Designing an antibody Fv against the DUF1542 domain-containing protein of Limosilactobacillus reuteri

The target, a DUF1542 domain-containing protein or one domain of it: DAKKADDVKTAQTNGETAINNIQVPATSATKEAAKTAIDQAAQKKNEAIDNSKLTDEEKAGLHQQVSDEVTKAKA

The starting Fv, numbered sequentially along each chain: VH: EVQLVESGGGLVKPGGSLKLSCAASGFIVSDHSMSWVRQTPEKRLEWVAMIFAVGDKKYYPDSVKGRFTISRDNAKNTLYLQMSSLRSEDTAMYYCARMTYYFTPEYWGQGTLVTVSS VL: DIQMTQSPASQSASLGESVTITCLASQTGAYGLAWYQQKPGKSPQLLIYAVTNLADGVPSRFSGSGSGTKFSFKISSLQAEDFVSYYCQQKKRKKFTFGGGTKLEIK

The structures and binding effects described here may be believable, but all are computed rather than measured.

What happens with light G29I, at a glycine that only grazes target Asp56, Glu57 and Ala60? Predicted binding is essentially unchanged, and the starting design remains the current lead. The isoleucine finds no lasting partner, while hydrogen bonds from light Thr28 to target Glu57 and from heavy Asp31 to target Gln43 disappear at no evident cost.

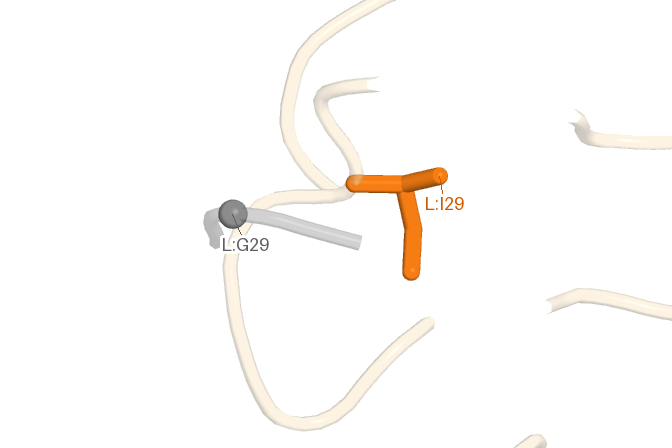
Light G29I, with the old binder laid onto the new pose, the old residue gray and the new orange, and no target residue (blue in close-ups) near enough to draw. The close-ups each come from a single predicted structure, whose polar contacts are dashed; the text follows the consensus of the predictions, so the two can differ.

Heavy Tyr102 brushes target Asn46, and light Tyr31 rests against target Ala60 and His63. What comes of pairing heavy Y102F with light Y31G? Computed binding stays about level, so neither mutation is kept. The phenylalanine settles against target His63 and Ser67, while the glycine makes no stable contact. A gain may be offsetting a loss, or both changes may matter little.

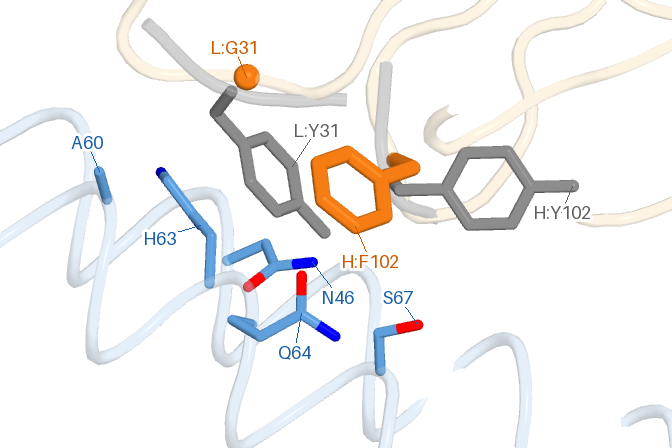
Heavy Y102F and light Y31G, with target Asn46, Ala60, His63, Gln64 and Ser67.

Heavy Val54 lies against target Lys44 and makes a backbone hydrogen bond to Glu47. Heavy Tyr101 nestles among target Asp39, Ala42, Gln43, Ser67 and Val70, with a backbone hydrogen bond to Asn46. How do heavy V54A and Y101K fare together? The modelled interaction gets weaker, and the pair is dropped. The binder cannot be placed reliably, so the new contacts are unknown. A flexible, charged lysine is probably a poor substitute for a ring spanning helical surfaces, though the smaller alanine could contribute too.

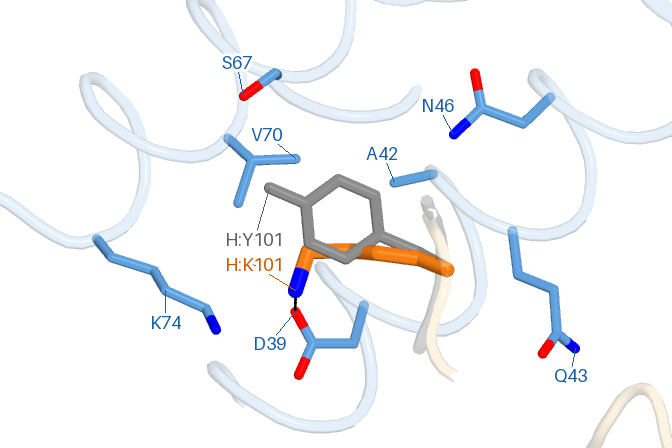
Heavy Y101K, with target Asp39, Ala42, Gln43, Asn46, Ser67, Val70 and Lys74.

Light Thr28 forms a hydrogen bond with target Glu57. What does light T28L do? It is computed to be roughly neutral, and the current lead stands. Leucine has no hydroxyl to offer and merely skims the glutamate. Elsewhere, heavy Tyr101 gains a hydrogen bond to target Ser67, and light Lys94 trades packing on target Asn51 for a salt bridge with Asp50. The threonine's bond appears dispensable.

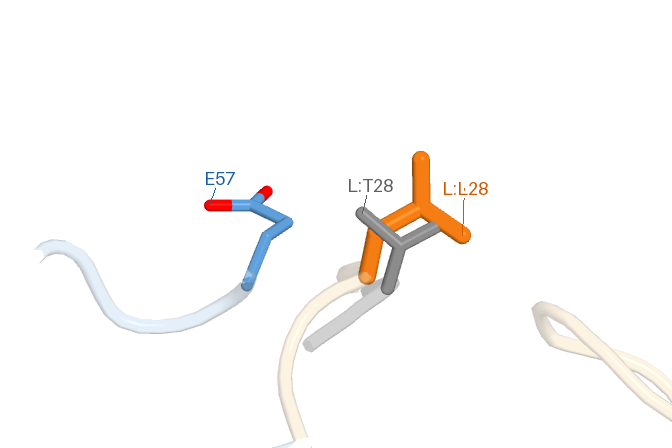
Light T28L beside target Glu57.

What about heavy Y101L alone, replacing the ring that reaches from target Asp39, Ala42 and Gln43 across to Ser67 and Val70? Predicted binding is reduced, and the tyrosine stays. As with lysine, no trustworthy arrangement of the complex emerges. This step isolates the position and suggests that hydrophobic character is not enough: the site seems to need the length, flat face or hydroxyl of tyrosine.

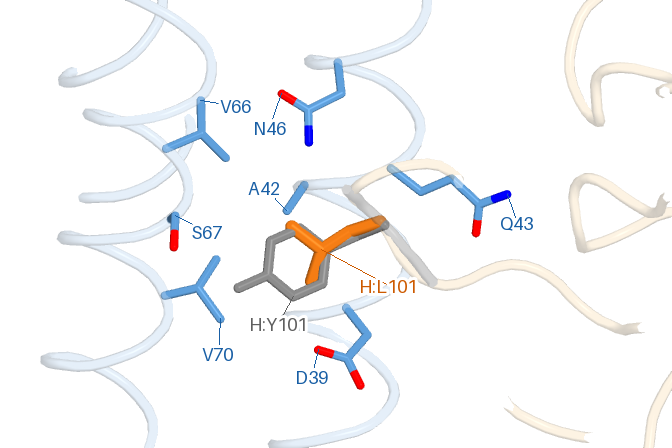
Heavy Y101L, with target Asp39, Ala42, Gln43, Asn46, Val66, Ser67 and Val70.

Heavy Thr100 makes only glancing contact with target Gln43. Which way does heavy T100N move the prediction? Computed binding goes up, and this variant becomes the current lead. The asparagine hardly engages that glutamine either, but other residues gain contacts. Heavy Phe52 now leans on target Asp50, light Lys94 forms a salt bridge with the same aspartate, and heavy Tyr101 hydrogen-bonds to target Ser67. The effect is probably indirect, perhaps through the shape of the third heavy-chain binding loop. The salt bridge and hydrogen bond also appear with the neutral light T28L, so they are unlikely to be the whole explanation.

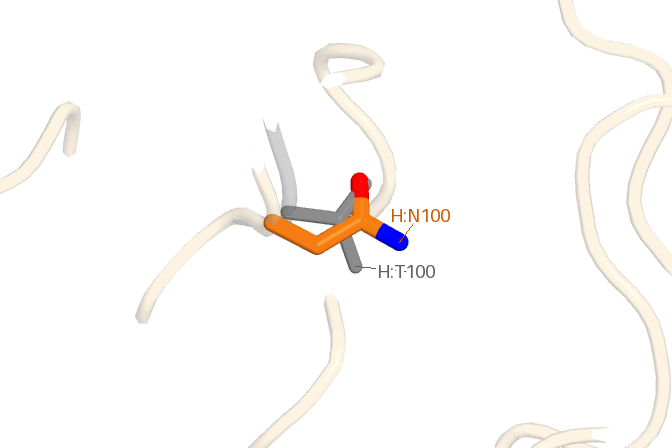
Heavy T100N, with no target residue near enough to draw.

Heavy Val54 sits against target Lys44 and has a backbone hydrogen bond to Glu47. What follows when heavy V54I adds one carbon? The mutation is computed to be unfavorable and is set aside. Isoleucine keeps both interactions and adds packing against the glutamate, so the contacts do not explain the decline. Crowding beside a charged group is one possibility.

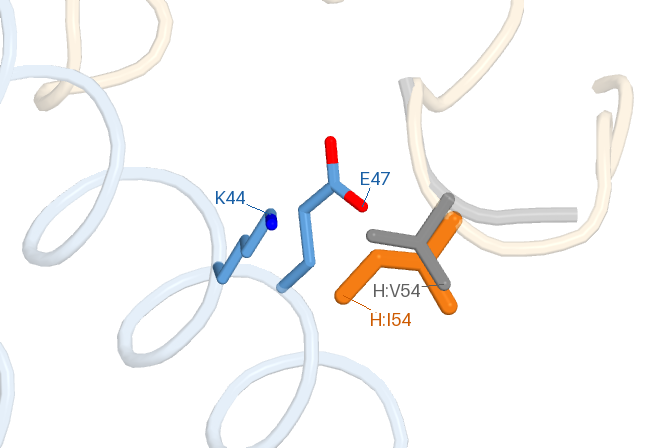
Heavy V54I, with target Lys44 and Glu47.

The ring of heavy Phe52 covers target Glu47 and Asp50. How does the design respond to heavy F52N? The variant is expected to be a weaker binder and is not carried forward. Asparagine holds no consistent contact. Heavy Ser33 also loses its hydrogen bonds to target Gln43 and Glu47, and heavy Val54 comes away from target Lys44. The ring likely both supplies contact surface and keeps its neighbors seated.

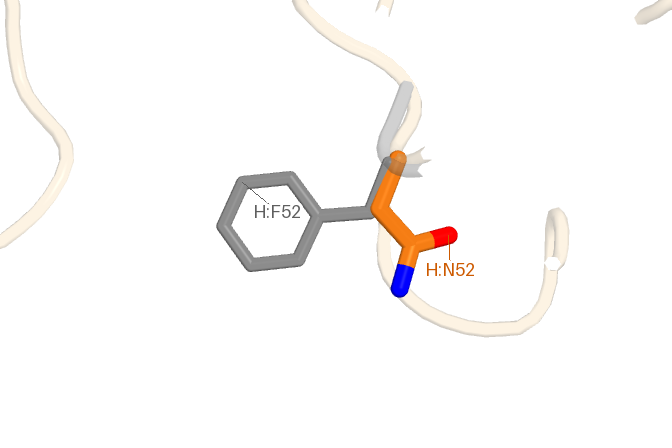
Heavy F52N, with the old binder laid onto the new pose and no target residue within drawing range.

Another ring, heavy Phe103, lies over target Asn46, Glu47 and Asp50. What is the effect of heavy F103S? The modelled interaction is about as strong as before, and the current lead keeps its phenylalanine. Serine has no settled contact, and light Lys94 loses its salt bridge and hydrogen bond to target Asp50. That lysine also moves away from the like charge of target Lys59, which may compensate. A residue can evidently touch the target without being essential to the prediction.

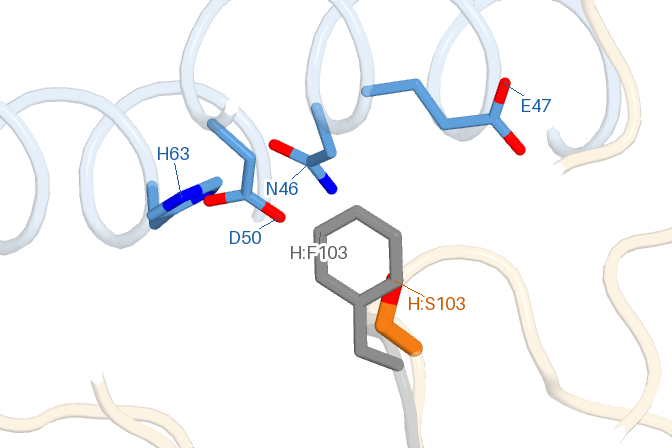
Heavy F103S, with target Asn46, Glu47, Asp50 and His63.

Light Arg93 presses against target Asp56 and forms a salt bridge with it, while heavy Phe52 rests on target Glu47 and Asp50. What results from heavy F52G with light R93K? Computed binding goes down, and both are discarded. The glycine scarcely reaches target Glu47, the new lysine only brushes target Asp56, and light Lys94 loses its bonds to target Asp50. Given heavy F52N, the missing ring is the likelier cause, although this step cannot separate the mutations.

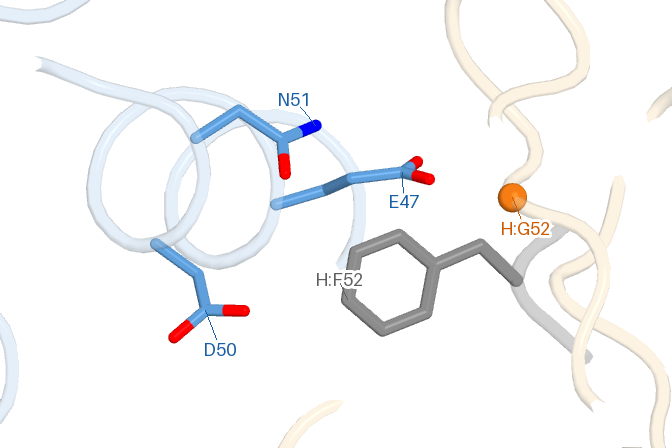
Heavy F52G, with target Glu47, Asp50 and Asn51.

In the current lead, heavy Tyr102 lies against target His63 and Ser67, and light Arg93 still pairs with target Asp56. What if light R93K comes with heavy Y102S instead? Predicted binding is more or less unchanged, and neither is adopted. The serine just grazes target Asn46, and the lysine touches target Asp56 without a salt bridge. Both original side chains seem replaceable, which strengthens the case against heavy F52G in the previous step.

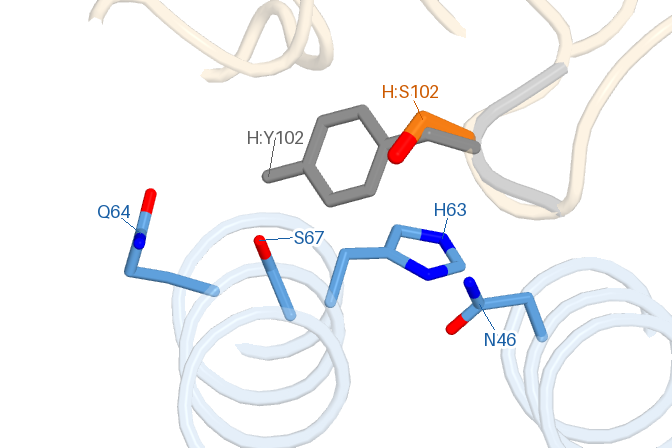
Heavy Y102S, with target Asn46, His63, Gln64 and Ser67.

Heavy His32 skims target Gln40 and Gln43. Light Tyr31 sits on target Ala60 and His63 and now hydrogen-bonds to that histidine. Where do heavy H32Y and light Y31M take the design? The modelled interaction gets much stronger, and both mutations join heavy T100N in the current lead. The new tyrosine lightly touches target Thr36, Gln40 and Gln43, while the methionine lies against target His63. Heavy Tyr101 gains contact with target Val66, and light Asn53 forms a hydrogen bond to target Ser67. A slimmer, flexible methionine may let the binder settle more closely on this helix, or the tyrosine may brace the heavy-chain loops. Neither mutation can be credited alone.

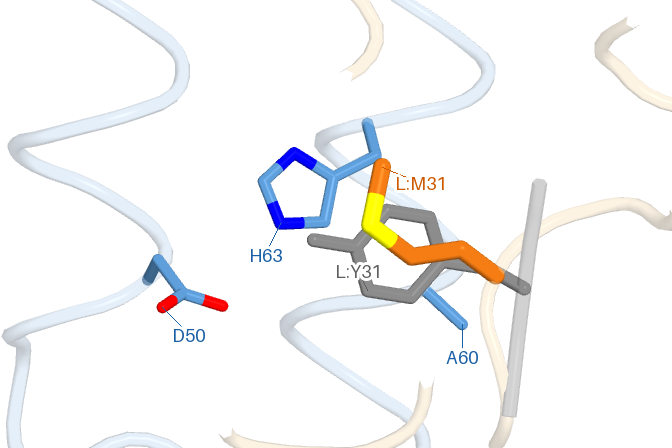
Light Y31M, with target Asp50, Ala60 and His63.

Heavy Met99 has marginal contact with target Gln43. What does the backbone constraint of heavy M99P bring? Computed binding holds roughly steady, so the methionine is retained. Proline is just as peripheral, and heavy Tyr32 comes to rest on target Gln40. The loop presumably already has a shape that can accommodate proline.

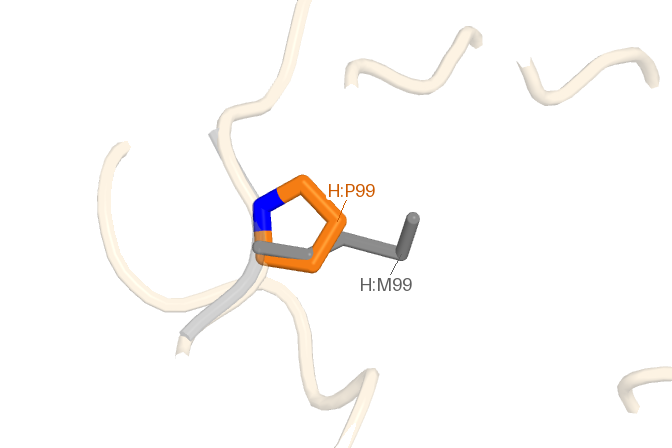
Heavy M99P, with no target residue close enough to show.

Heavy Ala53 makes a backbone hydrogen bond to target Glu47, and heavy Tyr102 leans on target His63 and Ser67. How do heavy A53L and Y102L perform? Predicted binding is sharply reduced, and the pair is rejected. Heavy Leu53 keeps the bond and pushes against target Gln43 and Lys44, while heavy Leu102 makes only faint contacts. Heavy Asp31 and Ser33 lose their backbone hydrogen bonds to target Gln43, though they form other bonds. Since phenylalanine and serine are tolerated at heavy position 102 in other pairings, bulk at position 53 is the main suspect, but it is not tested alone.

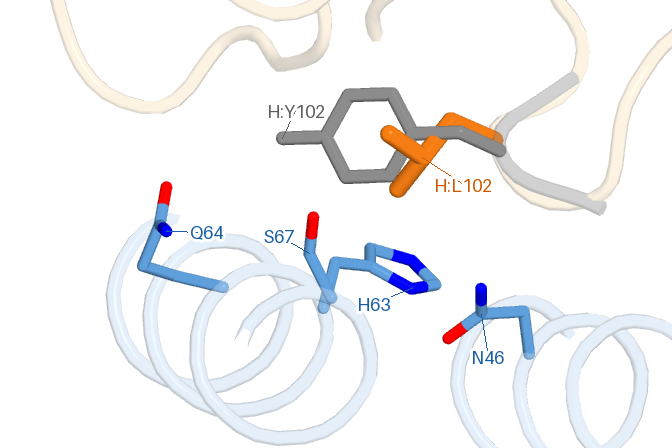
Heavy Y102L, with target Asn46, His63, Gln64 and Ser67.

Heavy Ser33 hydrogen-bonds to target Glu47 and has a backbone bond to Gln43, while heavy Phe52 spans target Glu47 and Asp50. What is the result of heavy S33A with F52L? The combination is computed to be strongly unfavorable, leaving the current lead in place. Alanine keeps the backbone bond but has no hydroxyl for the glutamate. Leucine reaches target Glu47 but not Asp50, and light Lys94 again loses its bonds to that aspartate. This fits the other replacements of heavy Phe52, and the missing hydroxyl may add to the cost.

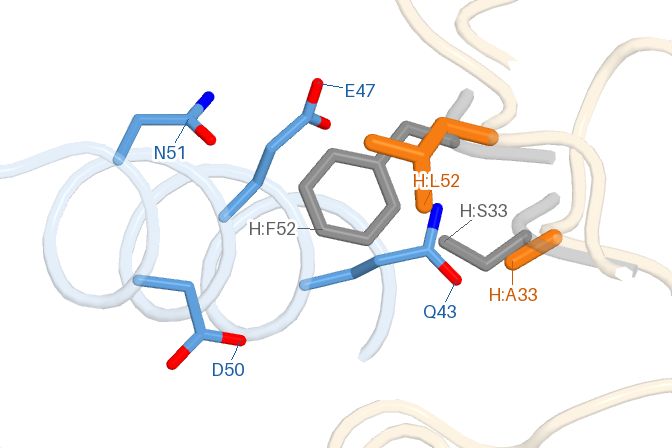
Heavy F52L and S33A, with target Gln43, Glu47, Asp50 and Asn51.

Light Lys91 forms a salt bridge with target Asp50. What happens with light K91N? The variant is expected to be a far weaker binder, so the lysine stays. The shorter, neutral asparagine finds no stable partner. Heavy Tyr101 also slips off target Asp39 and Val66, and new contacts by heavy Tyr32 and Phe52 do not make up the difference. This charge pair probably anchors the light chain, and it seems to matter much more than the bridge from light Lys94 to the same aspartate.

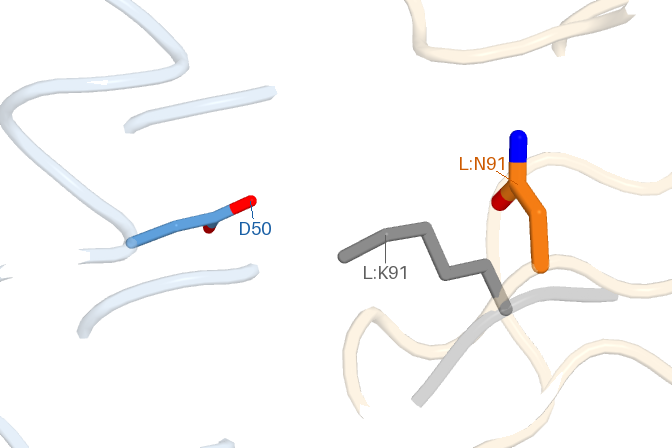
Light K91N beside target Asp50.

Light Ala30 grazes target Ala60, and light Met31 rests on target His63. What comes of light A30L together with M31Y, which restores the starting tyrosine? Computed binding goes down steeply, and neither mutation is kept. The leucine has no lasting contact, while the tyrosine covers target Ala60 and His63 and hydrogen-bonds to Asp50. Backbone bonds to target Gln43 shift from heavy Asp31 to heavy Met99 and Asn100, and heavy Tyr101 loses target Val66. This is consistent with methionine allowing a better fit, but the leucine could equally be distorting the loop.

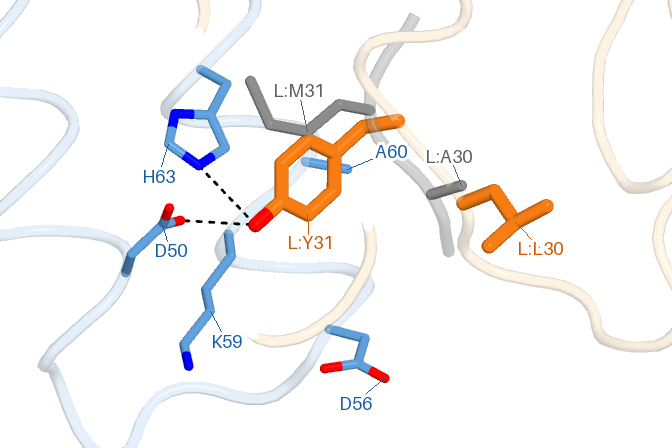
Light M31Y and A30L, with target Asp50, Asp56, Lys59, Ala60 and His63.

The best design overall carries heavy H32Y, heavy T100N and light Y31M. Its predicted binding is greatly improved over the start, and its interface is modelled with confidence.

Its sequence is: VH: EVQLVESGGGLVKPGGSLKLSCAASGFIVSDYSMSWVRQTPEKRLEWVAMIFAVGDKKYYPDSVKGRFTISRDNAKNTLYLQMSSLRSEDTAMYYCARMNYYFTPEYWGQGTLVTVSS VL: DIQMTQSPASQSASLGESVTITCLASQTGAMGLAWYQQKPGKSPQLLIYAVTNLADGVPSRFSGSGSGTKFSFKISSLQAEDFVSYYCQQKKRKKFTFGGGTKLEIK

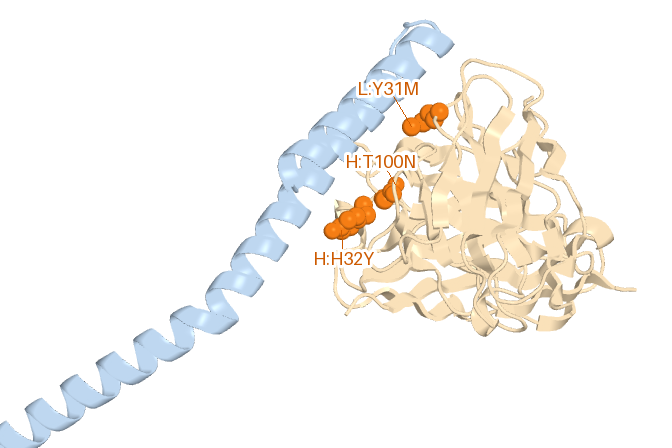
The whole final complex, with the target pale blue, the binder pale orange and the side chains that differ from the start as orange spheres.

Against this helical, acid-rich surface, the predictions favor well-placed aromatic rings and complementary positive charge. Heavy position 101 prefers tyrosine, linking the target's Asp39 to Asn46 stretch with Val66, Ser67 and Val70. Heavy position 52 prefers phenylalanine over target Glu47 and Asp50, and light position 91 prefers a lysine paired with that aspartate. Single mutations support each of these. Light Lys92, Arg93 and Lys94 add salt bridges to target Asp56 or Asp50, although those of the last two can be lost with little predicted change.

Around target Glu47, the predictions favor compact residues: valine at heavy position 54 and, on evidence from paired mutations, serine at 33 and alanine at 53. They also favor heavy Asn100 and the combination of heavy Tyr32 with light Met31, which seem to help the rest of the interface settle. Light positions 28 and 29 and heavy positions 99, 103 and probably 102 allow some variation. The changes they disfavor are removing the rings at heavy 52 or 101, replacing light Lys91 with a short neutral residue, and adding bulk at heavy 54 or probably 53, even when that bulk makes new contacts.